# Tuning an antibody Fv against a cyanobacterial UPF0175 family protein

Target, a UPF0175 family protein from Cyanophyceae: MMSQLKIDYPETLPDALQQMQEQFEQEAKMAMAVKLFEMKRISSGLAAQLAGINRITFLLNLHRYSTYGCYEVQ

Starting Fv: VH: QVQLVQSGAEVKKPGSSVKVSCKASGGSSKYAVIGWVRQAPGQGLEWVGSVIPDLDFSNYARKFQGRVTITADKSSNIAYMELTSLRFEDTAVYYCARRQNLRVRGSPRPTSEVYGVWGQGTTVTVSS VL: QSALTQPPSASGSPGQSVTISCTGTYNDIGKGNSLSWYQQHAGKVPKLMIFEVSNRPSGVPDRFSGSKSGNTASLTVSGLQAEDEADYYCSSFAPETGAQVFGGGTKLTVL

Antibody residues carry HC (heavy chain) or LC (light chain), and unprefixed residues are the target's. Numbering runs sequentially along each chain.

The site is mostly helical. The starting Fv covers a hydrophobic patch formed by Phe37, Ile56, Leu59 and Leu60, largely with CDR-H2. Around it, CDR-H1 meets Glu38, CDR-H3 reaches Arg64, and CDR-L3 lies against Asn54 and Thr57. All structures and binding effects here are computed estimates, untested by experiment.

## Design 1

HC Leu55Met + HC Arg109Gly + HC Ser112Tyr changes a CDR-H2 leucine resting on Phe37 and Leu59, along with two CDR-H3 residues that only graze the area around Arg64. The predicted effect is unfavorable, so the starting Fv remains the working design.

The variant cannot be placed reliably on the target, leaving no contacts to explain the loss.

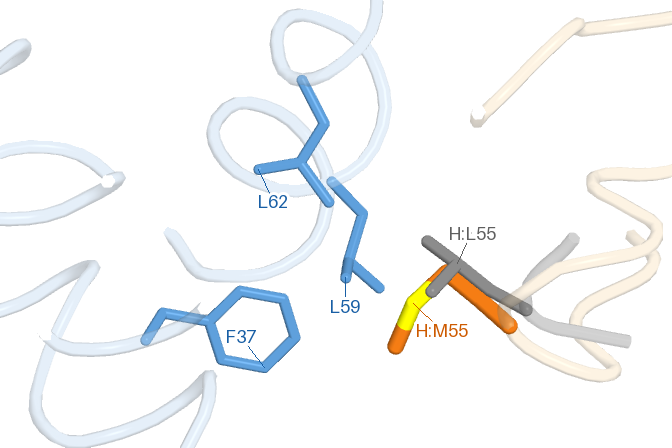
HC Leu55Met beside Phe37, Leu59 and Leu62, with the old side chain gray, the new one orange and target residues blue. In every panel, a dashed line is a polar contact in that particular model; the text follows the consensus of the predictions, so the two can differ.

## Design 2

HC Pro110Ile replaces a CDR-H3 proline that has a backbone hydrogen bond with Arg64. The computed call on binding is neutral, and the mutation is not kept.

The Fv shifts, and the isoleucine retains that bond while leaning on Cys70. The added contact apparently brings little net benefit.

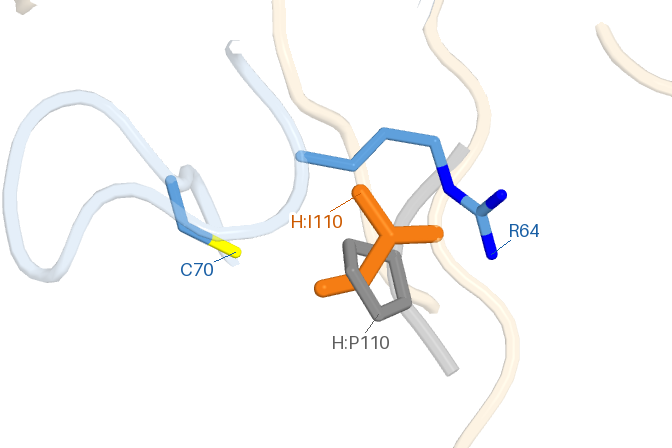
HC Pro110Ile with Arg64 and Cys70.

## Design 3

HC Phe57Asn + HC Arg109Tyr + HC Ser112His removes a CDR-H2 ring from Ile56 and Leu59 and replaces two loosely engaged CDR-H3 residues. Predicted binding is about unchanged, and the working design stands.

In a shifted pose, the tyrosine lies against Gln26, Met30, Ile53, Asn61 and Arg64 and hydrogen-bonds to Tyr65. The asparagine and histidine hardly reach the target, and HC Lys30 loses its salt bridge to Glu38. Gains and losses may cancel.

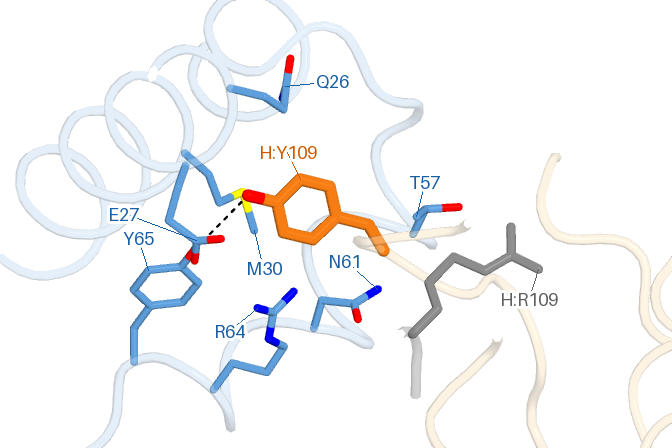
HC Arg109Tyr near Gln26, Met30, Arg64 and Tyr65, with the old binder overlaid on the new pose.

## Design 4

HC Arg99Asn + HC Pro110Ile + LC Pro95Phe replaces an arginine lying on Leu60 and two prolines with backbone hydrogen bonds, the HC one to Arg64 and the LC one to Asn54 and Thr57. The variant is predicted to outperform the working design and takes its place.

The pose moves. HC Asn99 hydrogen-bonds to His63, HC Ile110 settles against Met30, Ile53 and Asn61, and LC Phe95 keeps the Asn54 bond. Met30 and Ile53 suit an aliphatic side chain, but the isoleucine alone is neutral in design 2, so any benefit from it probably depends on its companions.

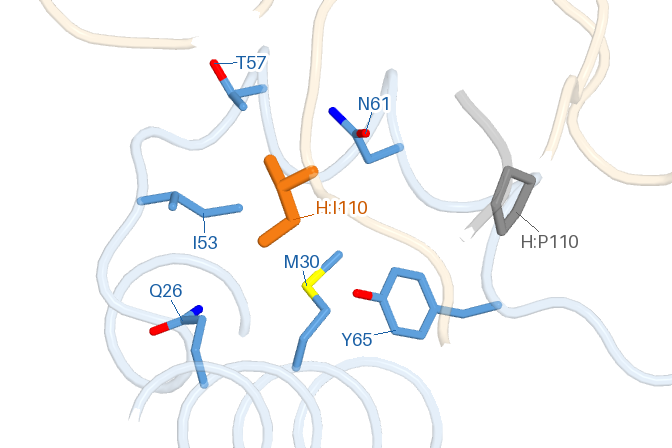
HC Pro110Ile near Met30, Ile53 and Asn61, with the old binder overlaid on the new pose.

## Design 5

HC Tyr31Phe + HC Phe57His alters two aromatics. The CDR-H1 tyrosine hydrogen-bonds to Glu38 and touches Leu62 and His63, while the phenylalanine covers Ile56 and Leu59. The prediction is strongly unfavorable.

No dependable pose emerges. Deleting the hydroxyl that serves Glu38 could hurt, as could putting a polar ring on a hydrophobic patch, but this pair cannot separate the two.

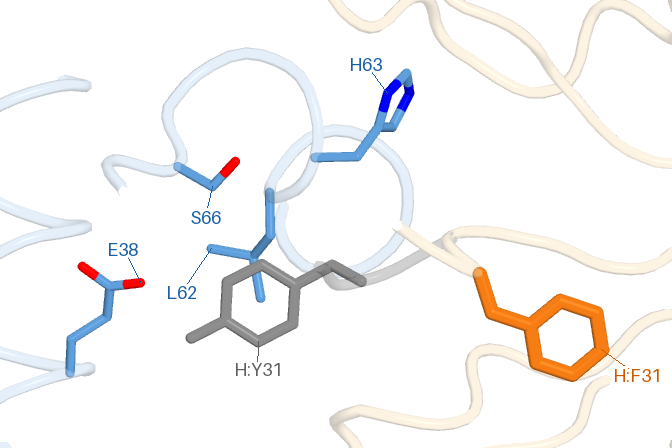
HC Tyr31Phe overlaid on the earlier pose, with Glu38, Leu62, His63 and Ser66.

## Design 6

HC Asn99Arg + HC Ile110Pro reverts the asparagine bonded to His63 and the isoleucine on Met30, Ile53 and Asn61. The modeled call is unfavorable.

The arginine only skims Leu60 and His63, and the proline returns to its Arg64 backbone bond. A new salt bridge from HC Arg109 to Glu27 does not compensate. Since LC Phe95 is still present, the HC pair appears to contribute to the gain in design 4.

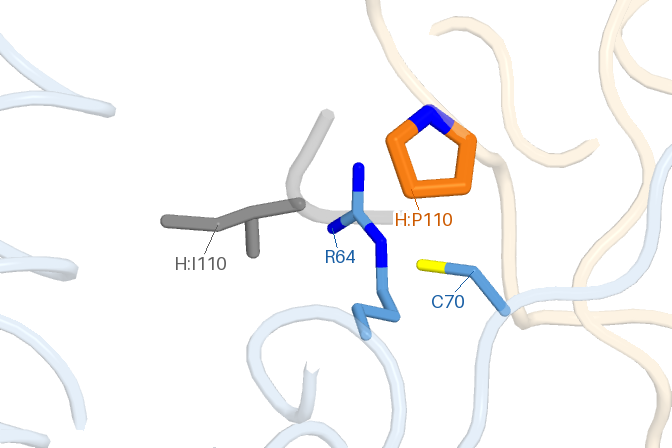
HC Ile110Pro near Arg64 and Cys70, with the old binder overlaid on the new pose.

## Design 7

HC Ser29Pro + HC Arg109Pro + LC Gly98Phe replaces a serine brushing Tyr68, an arginine with a backbone bond to Arg64, and a glycine just reaching Ile56 and Leu60. Predicted binding is greatly weakened.

With no trustworthy pose, the cause is unclear. All three mutations restrict backbone freedom, and none can be blamed individually.

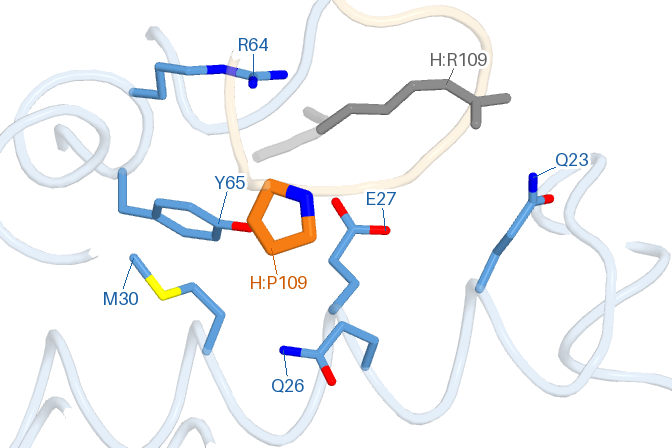
HC Arg109Pro with Gln23, Gln26, Glu27, Met30, Arg64 and Tyr65.

## Design 8

HC Leu55Met + HC Ile110Leu + LC Glu96Lys changes the leucine on Phe37 and Leu59, the isoleucine on Met30, Ile53 and Asn61, and a glutamate grazing Asn54. The variant is expected to perform worse than the working design.

Both hydrophobic replacements keep their partners, the methionine adding Leu62 and the leucine Gln26, while the lysine stays peripheral. These contacts do not account for the decline.

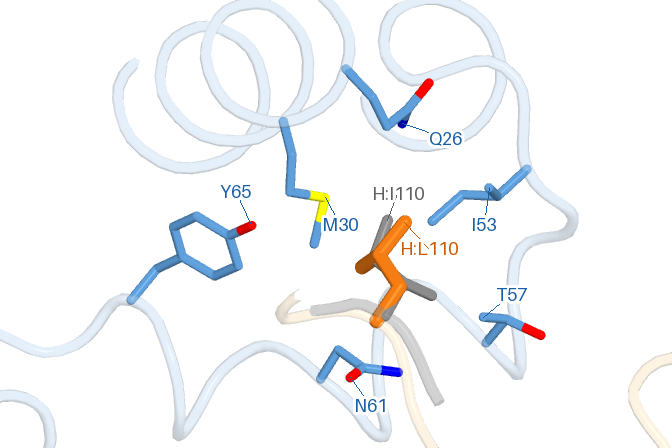
HC Ile110Leu among Gln26, Met30, Ile53 and Asn61.

## Design 9

HC Arg109Pro + LC Phe93Leu replaces the arginine backbone-bonded to Arg64 and a CDR-L3 ring lying on Thr57 and Leu60. The predicted effect is favorable, and both mutations carry forward.

The proline fits against Gln23, Gln26 and Glu27, with backbone bonds to Arg64 and Tyr65, and HC Arg103 gains a salt bridge to Glu27. The leucine makes only slight contact. Proline may be organizing CDR-H3, though this pair does not isolate it.

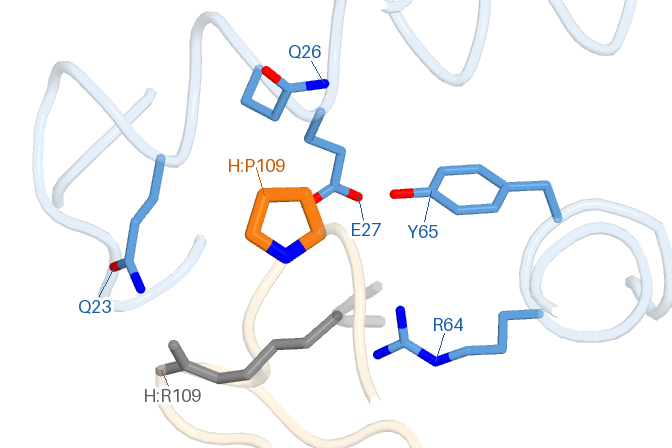
HC Arg109Pro with Gln23, Gln26, Glu27, Arg64 and Tyr65.

## Design 10

HC Ser107Val + HC Pro109Ala changes a serine with a backbone bond to Gln19 and the proline on Gln23, Gln26 and Glu27. The computed call is strongly unfavorable.

The valine loses that bond, the alanine rests only on Tyr65, and HC Gly106 loses its backbone pairing with Leu17. Either mutation could be disturbing the shape of the loop tip.

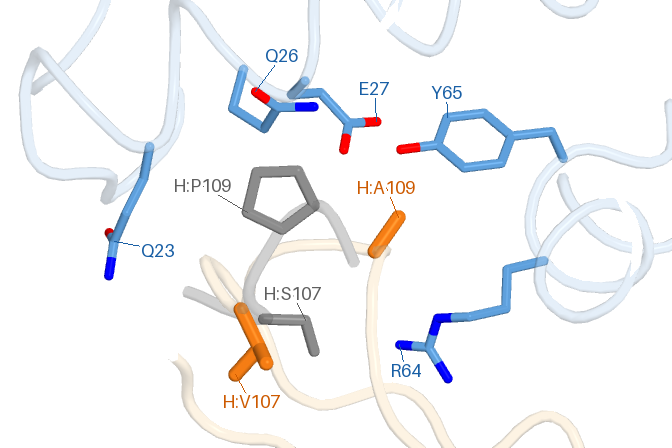
HC Ser107Val + HC Pro109Ala with Gln23, Gln26, Glu27, Arg64 and Tyr65.

## Design 11

HC Ser107Leu changes only the serine bonded to Gln19. Modeled binding is much weaker than in the working design.

The leucine merely brushes Gln19, Glu27 and Arg64, and both the Gln19 bond and the HC Arg103 salt bridge to Glu27 disappear. Together with design 10, this suggests that the loop needs something small or polar here, even though its contact runs through the backbone.

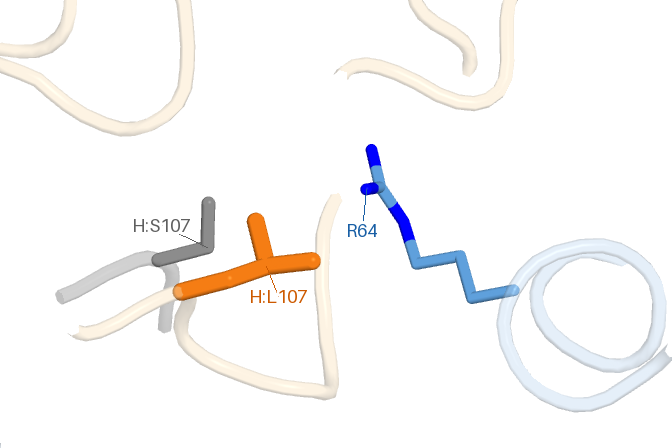
HC Ser107Leu with Arg64.

## Design 12

HC Phe57His swaps the ring covering Ile56 and Leu59, this time alone. The variant is predicted to perform far worse.

Histidine keeps Ile56 but lets go of Leu59. The Fv shifts, and HC Lys30 and HC Tyr31 both lose their bonds to Glu38. The hydrophobic ring probably helps position neighboring CDR-H1, which fits the salt bridge also breaking in the asparagine variant of design 3.

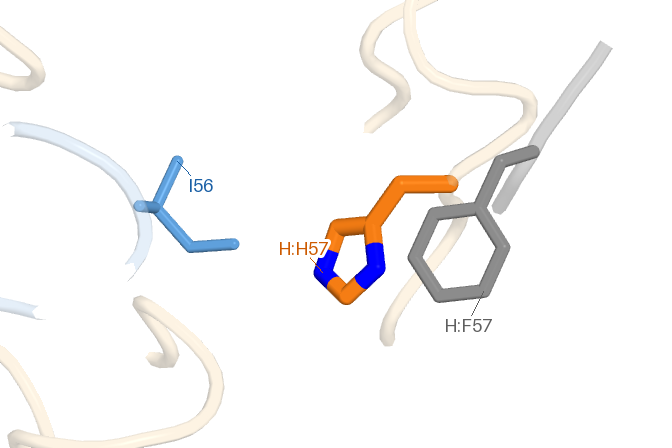
HC Phe57His beside Ile56, with the old binder overlaid on the new pose.

## Design 13

HC Glu113Pro replaces a CDR-H3 glutamate lying against Leu60. The prediction is favorable, making this the working design.

Proline keeps that contact and LC Leu93 closes onto Leu60 too, although LC Phe95 loses its Asn54 bond. A rigid, nonpolar ring plausibly suits a leucine surface better than a flexible, charged side chain.

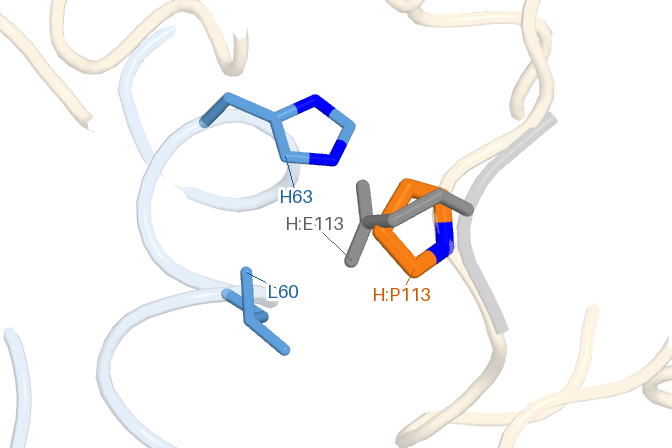
HC Glu113Pro with Leu60 and His63.

## Design 14

HC Ile110Gln puts an amide where isoleucine meets Met30, Ile53 and Asn61. The modeled call on binding is strongly unfavorable.

Glutamine holds only Ile53. Farther along the loop, HC Arg105 and HC Gly106 lose their bonds to the Ala16 and Leu17 backbone. A hydrophobic anchor here likely steadies the whole tip.

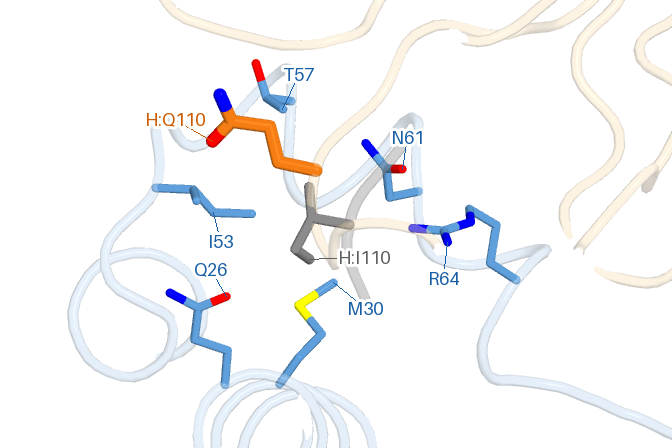
HC Ile110Gln among Gln26, Met30, Ile53 and Asn61.

## Design 15

HC Thr111Gly removes the side chain of a residue that leans on Arg64 and has a backbone bond to Asn61. Predicted binding improves, and the mutation is kept.

The Asn61 bond survives, but the contact with Arg64 goes, as do the HC Pro109 bond to Arg64 and the HC Ile110 contact with Asn61. The contacts do not explain the gain; glycine may allow a less strained turn.

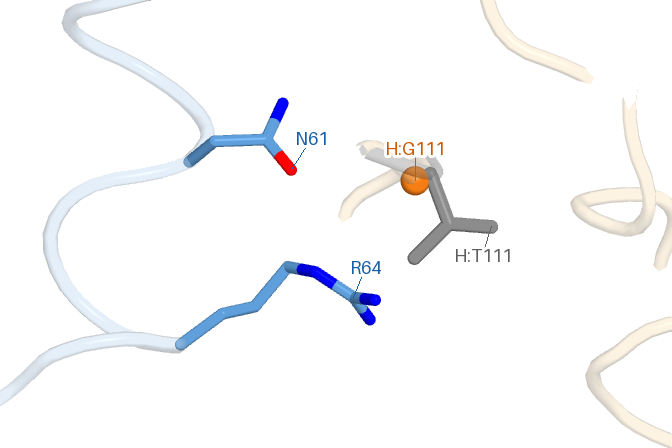
HC Thr111Gly with Asn61 and Arg64.

## Design 16

HC Pro109Arg reverts the proline that sits on Gln23, Gln26 and Glu27 and is backbone-bonded to Tyr65. The variant is expected to perform far worse than the working design.

Arginine makes just a backbone bond to Arg64, while HC Arg103 loses its Glu27 salt bridge and HC Asn101 its bond to the His63 backbone. This isolates the proline's value in the current loop, probably as both a packing surface and a brace.

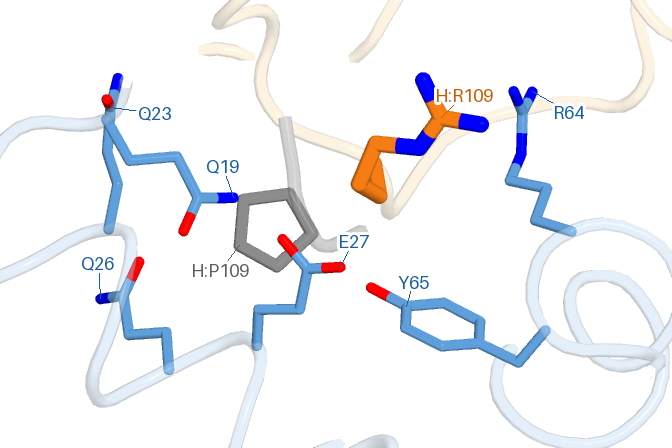
HC Pro109Arg with Gln23, Gln26, Glu27, Arg64 and Tyr65.

## Design 17

LC Glu52Ala removes a CDR-L2 carboxylate that forms a salt bridge with Arg64. The predicted effect is unfavorable.

Alanine makes no lasting contact, and HC Arg103 loses its bonds to Glu27 and the Arg64 backbone. The glutamate may offset the repulsion between those two nearby arginines.

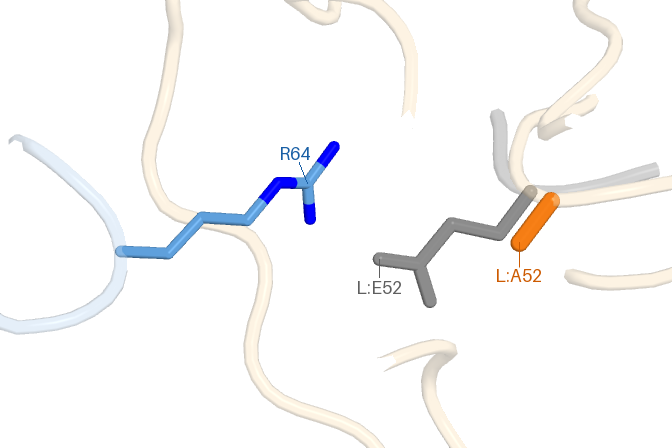
LC Glu52Ala with Arg64.

## Design 18

HC Leu55Val shortens the side chain touching Phe37 and Leu59. The computed call is neutral, so leucine stays.

Valine keeps Phe37 and gives up Leu59. That may be affordable because HC Ile52 and HC Phe57 also cover Leu59.

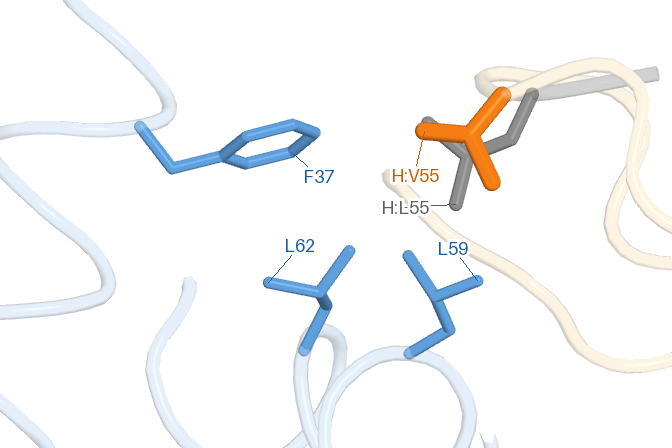
HC Leu55Val with Phe37, Leu59 and Leu62.

## The final design and what the target wants

The best overall is design 15, predicted to bind far better than the start, with a confidently modeled interface. It carries HC Arg99Asn + HC Arg109Pro + HC Pro110Ile + HC Thr111Gly + HC Glu113Pro + LC Phe93Leu + LC Pro95Phe.

Final Fv: VH: QVQLVQSGAEVKKPGSSVKVSCKASGGSSKYAVIGWVRQAPGQGLEWVGSVIPDLDFSNYARKFQGRVTITADKSSNIAYMELTSLRFEDTAVYYCARNQNLRVRGSPPIGSPVYGVWGQGTTVTVSS VL: QSALTQPPSASGSPGQSVTISCTGTYNDIGKGNSLSWYQQHAGKVPKLMIFEVSNRPSGVPDRFSGSKSGNTASLTVSGLQAEDEADYYCSSLAFETGAQVFGGGTKLTVL

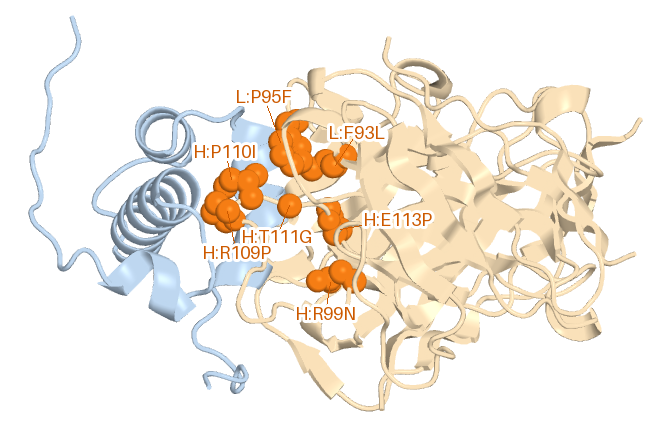
The final complex, with the target pale blue, the binder pale orange and side chains that differ from the start as orange spheres.

The predictions favor nonpolar cover over Phe37, Ile56, Leu59 and Leu60: a phenyl ring at HC 57, leucine or valine at HC 55, and proline over glutamate at HC 113. Around that patch, the models pair HC Lys30 and HC Tyr31 with Glu38, HC Asn99 with His63, HC Arg103 with Glu27, and LC Glu52 with Arg64. Of those polar partners, only LC Glu52 is tested alone.

They also favor a closely fitted CDR-H3 tip, with a small serine at HC 107, proline at HC 109 against the helix bearing Gln23 and Glu27, isoleucine at HC 110 on Met30 and Ile53, and glycine at HC 111.

They disfavor polar replacements at HC 57 or HC 110, hydrophobic bulk at HC 107, a return to arginine at HC 109, and loss of the acid at LC 52. Each of these also costs modeled bonds elsewhere, so check what a mutation does to its neighbors as well as what it touches.